# A minibinder against Variola virus glutaredoxin-2

The surface that this binder covered on glutaredoxin-2 from Variola virus was largely hydrophobic: a sheet and its neighboring helices, rich in aromatic side chains and bordered by charged ones. The 64-residue minibinder laid two helices across it and paired a short strand with the edge of the sheet.

Target sequence: MKNVLIIFGKPYCSICENVSEAVEELKSEYDILHVDILSFFLKDGDSSMLGDVKRGTLIGNFAAHLSNYIVSIFKYNPQTKQMAFVDINKSLDFTKTDKSLVNLEILKSEIEKANYGVWPPVTE

Starting binder sequence: NSFTELEQLDIFEIGMDAFLDIFGDENGFSEEDKKLLKEIAREITKLNKKKVRKGEKLTYIKFN

Here is the predicted structure of the unmutated complex.
């Protein structure tokens, strides 16, 4: 049973598209799940359906923060049901264009190294 | 593709929890707000599972 790569992206994002294309090169080794975060919360998460102005305000604030968001990859083990965060930053070269933006060899190495249940430290 | 749409939604739900923790921390969301975002995501996913059981297609997820 293959491990799963989950790609959290957004529409109209060229970096998301290049990362998604690079990850599709790995589909012989991983199953790949692409997610559109914005459609999930805004199309299926209508605040009137959830019945709470507070929730709608929170979704709006969350969506506003997606303007600076690029893309995230997680590795999932279906046998243990654990997630690992993949640090893709090392695989990105912003001096390049198109698929050369993503170094697939580095990306593959970072996916293999990713530790289940370990998140990067976050500071303000 | 090793997973049904319902199984894909289970995987998605676990991943969304992890994503909301990391994204929320990076963007200064409180623990209360992260918890509420996760609750909202679970409620949306529950509705989407009902749609999938009825044979409806989801547009925000693509497997493979």
């Amino acid at each position: 049973m293959k491990n799963v790569l989950i790609i959290f992206g957004k529409p109209y994002c060229s970096i998301c598209e290049n990362v998604s294309e690079a990850v599709e090169e790995l589909k012989s080794e991983y199953d790949i799940l692409h997610v559109d975060i914005l459609s999930f919360f805004l199309k299926d998460g209508d605040s009137s359906m959830l019945g709470d102005v507070k929730r709608g305000t929170l979704i709006g604030n969350f969506a506003a923060h997606l303007s600076n968001y690029i893309v995230s990859i997680f590795k999932y083990n279906p046998q243990t049901k654990q997630m690992a965060f993949v640090d893709i930053n090392k695989s990105l070269d912003f001096t390049k264009t198109d698929k050369s933006l993503v170094n697939l060899e580095i990306l593959k190495s970072e996916i293999e190294k990713a530790n289940y249940g370990v998140w990067p430290p976050v500071t303000e | 593709n090793s997973f049904t749409e319902l199984e894909q939604l289970d995987i998605f739900e676990i991943g969304m929890d992890a994503f909301l923790d990391i994204f929320g921390d990076e963007n200064g969301f409180s623990e209360e707000d992260k918890k509420l975002l996760k609750e909202i995501a679970r409620e949306i996913t529950k509705l989407n599972k009902k749609k999938v059981r009825k044979g409806e297609k989801l547009t925000y997820i693509k497997f493979n």

All structures and changes in binding described here were computed, not measured. Each trial applied one or two replacements to the best design so far, called the reference.

## Trial 1: I11V

Binder I11, in the first helix, rested on target strand residues V4, I6 and Y76. In the prediction, I11V looked like a step backward. Valine kept I6 and Y76 but no longer reached V4, although that loss alone need not explain the result.

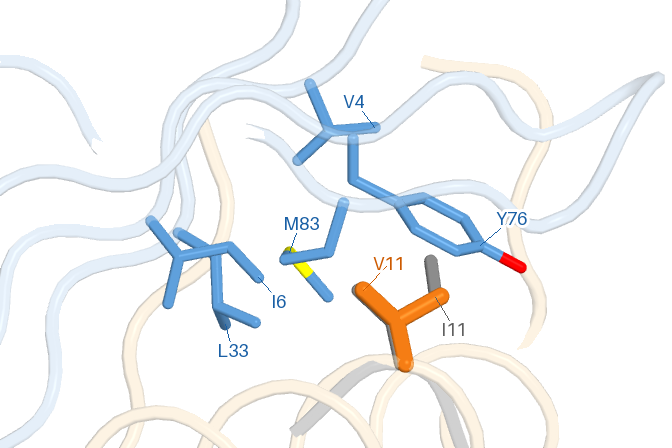
I11V beside target V4, I6 and Y76, with the old side chain gray, the new one orange and target residues blue. Here and below, any dashes link polar atoms that lie close in one sampled model; the text follows the consensus of the predictions, so the two can differ.

## Trial 2: A18V and L36E

Binder A18, in the first helix, touched target F74 and W119; binder L36, in the second, lay against target K54, R55 and L58. With A18V and L36E applied, binding was expected to persist essentially unchanged. Valine added target M83 and glutamate formed a salt bridge with R55, but binder E32 lost its bridge to K54, perhaps offsetting them. Neither replacement was kept.

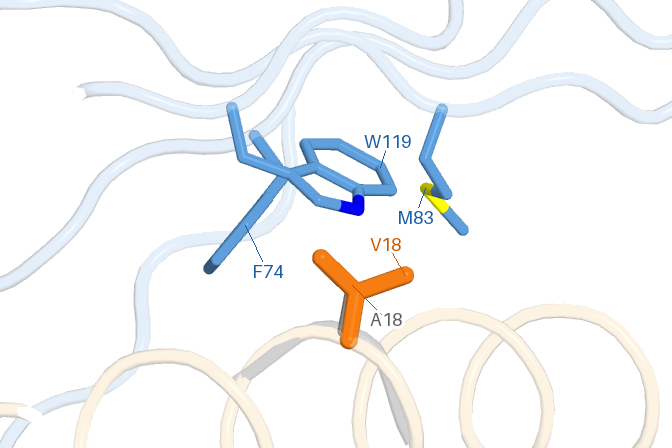
A18V with target F74, M83 and W119.

## Trial 3: F19Y and K62Y

The binder's first helix set F19 among target F8, I37, F62, Y69 and F74, while its strand residue K62 paired backbones with target H34. F19Y with K62Y made predicted binding inferior to that of the reference. Y19 exchanged target Y69 for S72, and Y62 added packing against H34. Burying a hydroxyl in a nonpolar pocket may have been costly, but neither replacement was tested alone.

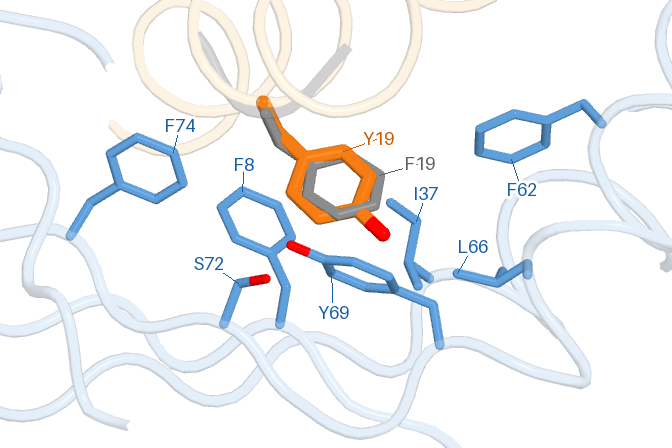
F19Y among target F8, I37, F62, Y69, S72 and F74.

## Trial 4: F23W and N48R

Binder F23, in the first helix, met target F62, H65, L66 and Y69; binder N48, in the second, only grazed target F40 and D44. The binder with F23W and N48R was a weaker predicted hit than the reference. Tryptophan kept the same partners, and arginine bonded to the target's F40 backbone and D46. Binder M16 and L20 each lost an aromatic contact, suggesting that one or both larger side chains disturbed the fit.

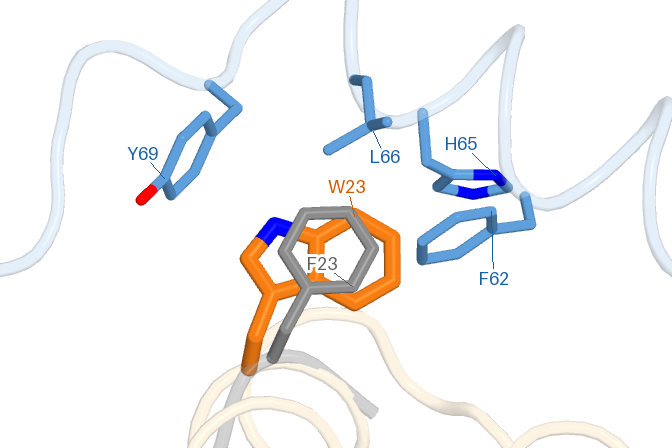
F23W against target F62, H65, L66 and Y69.

## Trial 5: L36E and Y60F

Binder L36 lay against target K54, R55 and L58. Binder Y60, in the loop before the strand, touched target S39 and F40 and shared a backbone hydrogen bond with D36. Judged against the reference, L36E with Y60F conferred improved predicted binding, and both were carried forward. Glutamate bridged to R55, while phenylalanine preserved the tyrosine's contacts. Either charge pairing or the removal of a hydroxyl that was costly to desolvate could have helped.

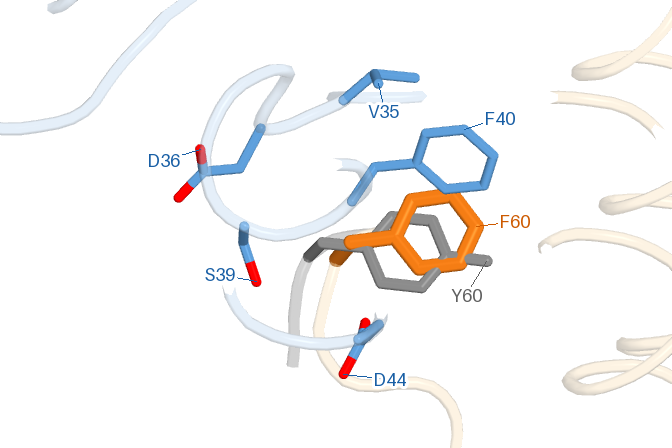
Y60F near target D36, S39 and F40.

## Trial 6: N27E and E36L

Binder N27, late in the first helix, touched target H65, and binder E36 engaged target R55 and L58. After N27E and E36L, computed affinity was about the same, and the reference stood. E27 gained a hydrogen bond to H65, while leucine traded the salt bridge for packing along K54 and R55, apparently an even exchange overall.

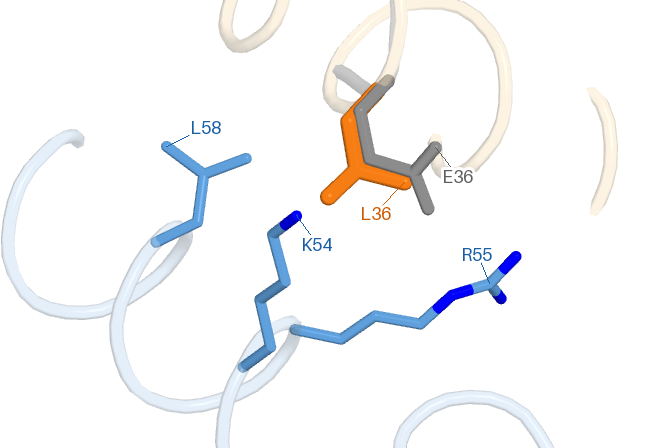
E36L beside target K54, R55 and L58.

## Trial 7: A41V

Binder A41, in the second helix, sat against target F40 and F41. The A41V mutant looked like a slight step backward in the model. Valine touched both rings, but binder M16 lost F40 and binder L20 lost F41. Branching close to the backbone, which helices accommodate poorly, may have unsettled this cluster.

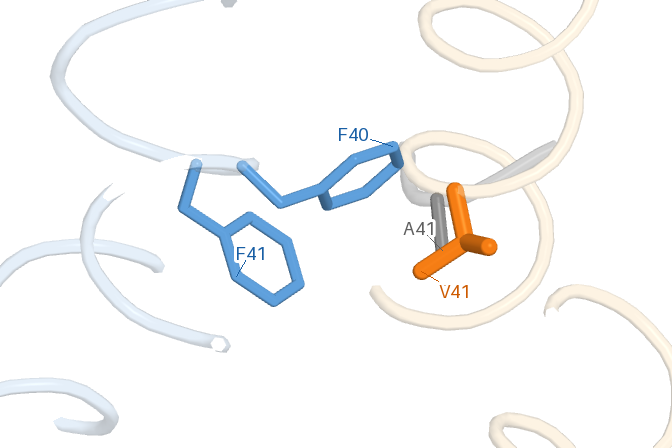
A41V against target F40 and F41.

## Trial 8: G15F and N64Y

Binder G15, in the first helix, scarcely reached target I6, F8 and M83. The binder's terminal N64 hydrogen-bonded to target E24 and paired backbones with I32. With G15F and N64Y applied, binding was expected to weaken. The new phenylalanine contacted target I6, V35, I37, F74 and M83, but binder I11 and F12 lost contacts. Tyrosine lay against target H34, giving up both terminal bonds. Crowding, a loosened strand end, or both could have been responsible.

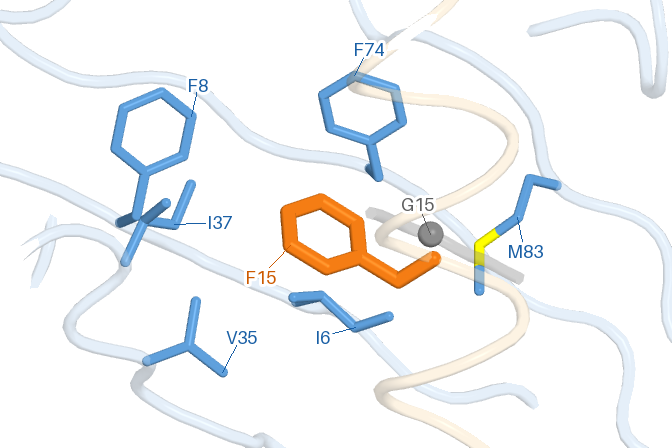
G15F among target I6, F8, V35, I37, F74 and M83.

## Trial 9: N27Q and E36L

Binder N27 still rested on target H65, and binder E36 on target R55 and L58. In predicted binding, N27Q with E36L left the design on par with the reference, which was retained. Glutamine hydrogen-bonded to H65. Leucine packed along R55 and L58, while binder E39 took over the salt bridge, possibly compensating.

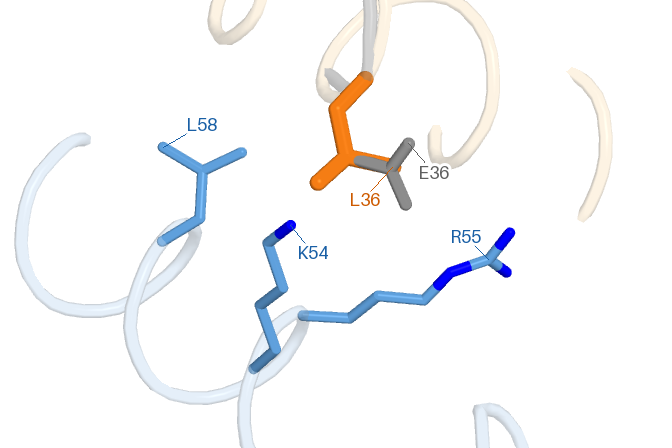
E36L with target K54, R55 and L58.

## Trial 10: E36L

Here binder E36, the salt-bridge partner of target R55, returned to leucine with no accompanying replacement. The result was a comparable hit by prediction, so E36 stayed. Leucine again touched R55 and L58, and binder E39 again supplied the bridge. Because this design differed from the start only by Y60F, that replacement probably accounted for the gain in trial 5.

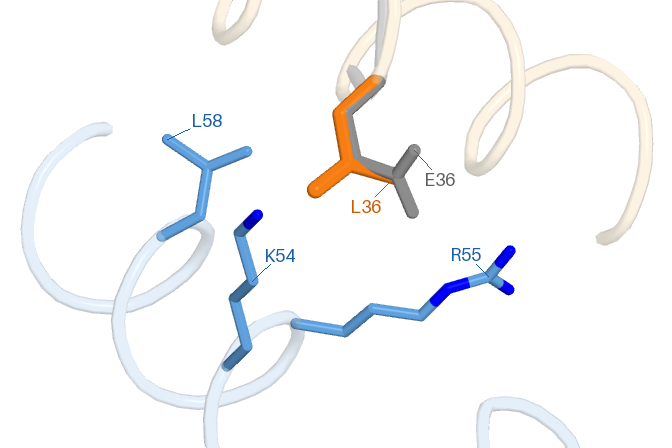
E36L facing target K54, R55 and L58.

## Trial 11: I11N

In the reference, binder I11 contacted target I6 and Y76. Judged against that design, I11N conferred no clear change in modelled binding and was not kept. Asparagine retained only Y76, while binder S2 and F3 picked up target D31. The contacts did not explain why a polar residue was tolerated where valine, in the starting design, had fared worse.

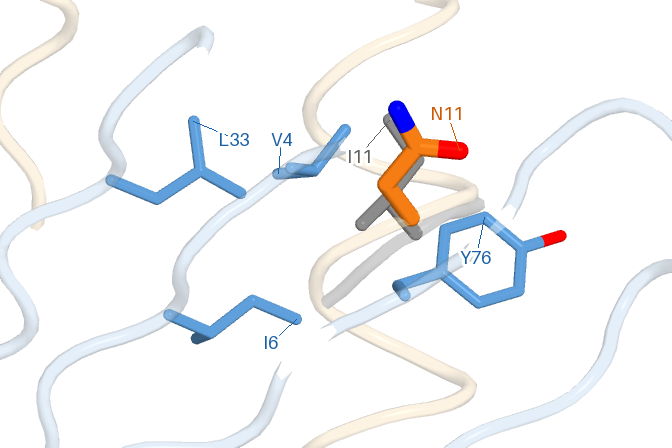
I11N near target V4, I6, L33 and Y76.

## Trial 12: S2D and F63M

Binder S2, in the opening loop, had no steady partner, and binder F63, in the strand, lay on target D31 and L33. After S2D and F63M, predicted affinity was slightly higher, and both entered the reference. Aspartate only brushed target M1 and D31; methionine kept the old contacts and added V4. A flexible chain may have fitted the sheet better, though the two effects were not separated.

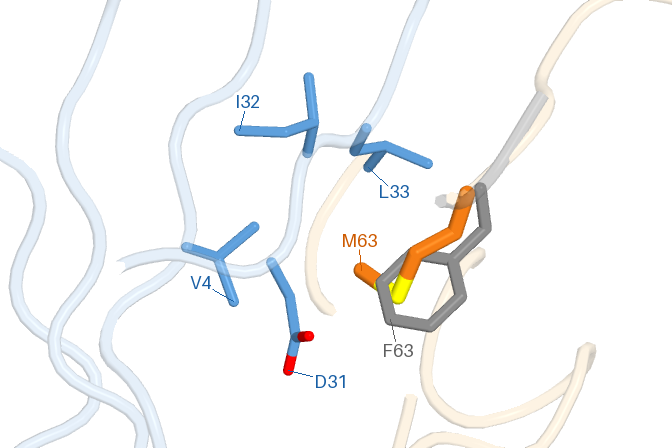
F63M beside target V4, D31 and L33.

## Trial 13: I22V and D33E

Binder I22, in the first helix, touched target F74, F85, W119 and P121; binder D33, in the second, touched target L58. The I22V and D33E mutant looked like a wash in the prediction and was set aside. Valine lost P121 but held the aromatic partners, and glutamate kept L58, so the important packing probably survived.

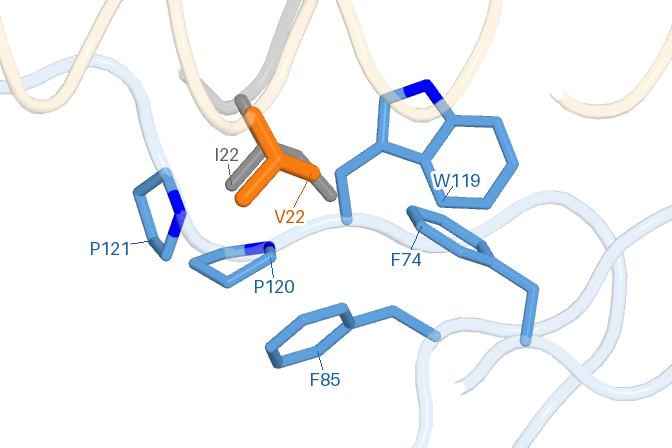
I22V with target F74, F85, W119 and P121.

## Trial 14: N27Q

Binder N27, which leaned on target H65, was the only residue replaced. With N27Q applied, binding was expected to remain much as it was, and the reference was unchanged. Glutamine added a hydrogen bond to H65, which may merely have repaid the cost of displacing water.

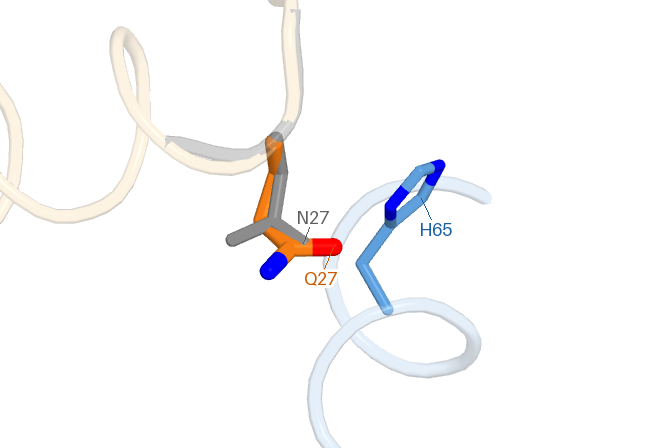
N27Q beside target H65.

## Trial 15: I40E and A41M

In the binder's second helix, I40 contacted target F41, M49, R55 and I59, and A41 contacted target F40 and F41. I40E with A41M put predicted binding on par with the reference, and neither was adopted. Glutamate lost M49 but bridged to R55, while methionine kept both rings. Opposing effects may have cancelled, but bulk alone seemed an unlikely explanation for the A41V result.

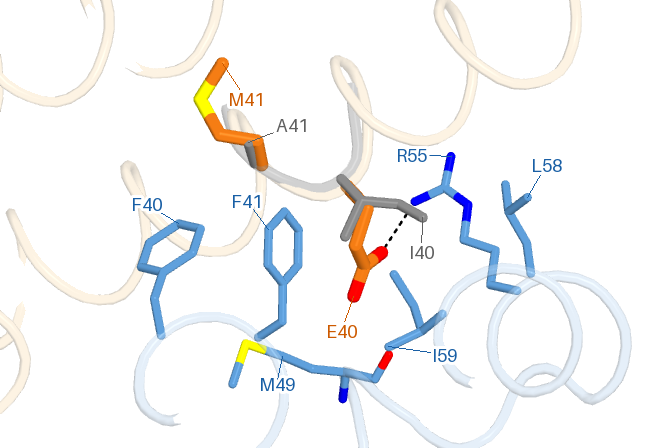
I40E and A41M among target F40, F41, M49, R55 and I59.

## Trial 16: N27Q and K62H

Binder N27 touched target H65, and binder K62 paired backbones with target H34. The binder with N27Q and K62H was a comparable predicted hit and did not displace the reference. Glutamine again bonded to H65. Histidine preserved the strand pairing, presumably because it depended on main-chain atoms.

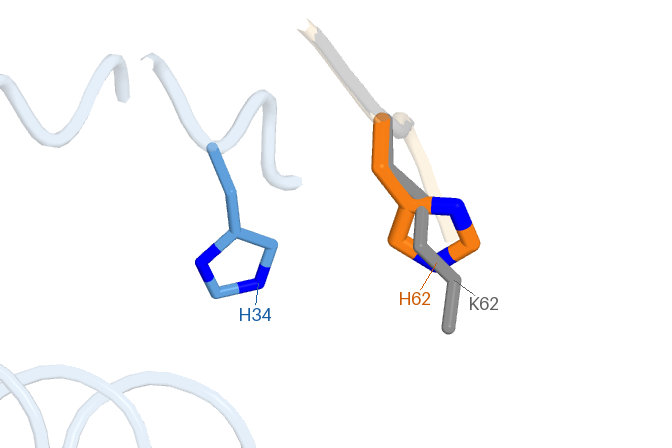
K62H alongside target H34.

## Trial 17: I61M

Binder I61, in the strand, rested on target L33 and V35. Judged against the reference, I61M conferred slightly improved predicted binding and was kept. Methionine had the same partners, while binder N48 and K51 gained polar contacts with target D44. The unbranched chain may have let the binder settle more comfortably.

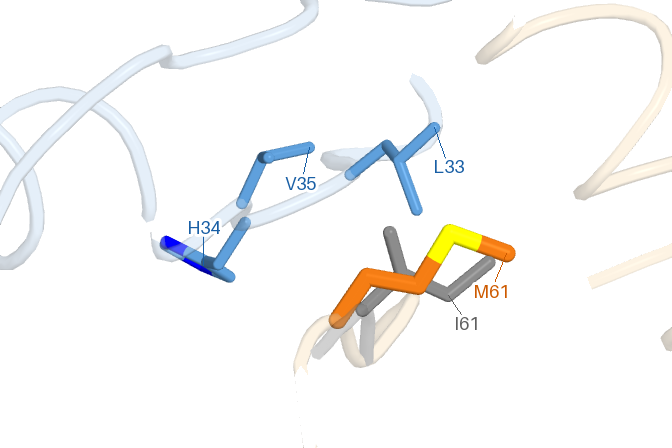
I61M against target L33, H34 and V35.

## The design with S2D, L36E, Y60F, I61M and F63M

The best design carried these five replacements. It was predicted to bind far better than the start, and its interface was modelled with confidence.

Final binder sequence: NDFTELEQLDIFEIGMDAFLDIFGDENGFSEEDKKELKEIAREITKLNKKKVRKGEKLTFMKMN

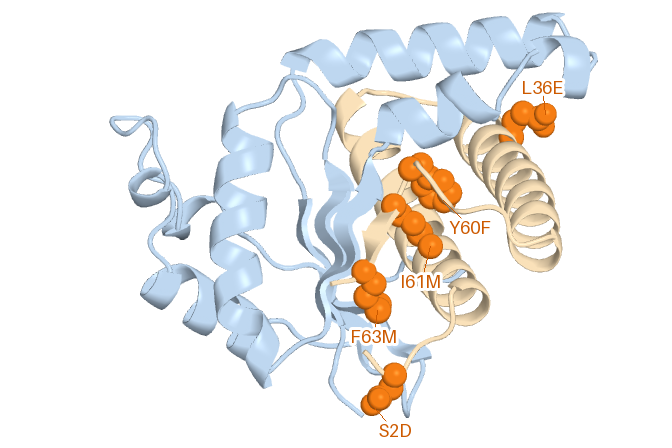
The whole final complex, with the target pale blue, the binder pale orange and side chains that differ from the start as orange spheres.

## What the predictions favored

The predictions favored a hydrophobic core in which binder F12, M16, F19, L20, I22, F23 and F29 covered the target's aromatic surface, supported by L37, I40, A41 and I44 from the second helix. Several of these positions were never varied. Phenylalanine at 19 and 23 and glycine at 15 were the safer choices, since F19Y, F23W and G15F each appeared in a weaker design, though always with a second replacement. Valine was best avoided at 11 and, less strongly, at 41.

Along the sheet edge, the favored binder kept backbone bonds from positions 60, 62 and 64 to target D36, H34 and I32. It had phenylalanine at 60, methionine at 61 and, less certainly, methionine at 63 and asparagine at 64.

At the rim, acidic binder residues faced target R55 and a lysine faced target D44. Yet binder position 36 accepted leucine as readily as glutamate, and an added hydrogen bond from position 27 brought no clear benefit. The predictions favored refining nonpolar side chains in and beside the binder's strand while leaving its aromatic core intact.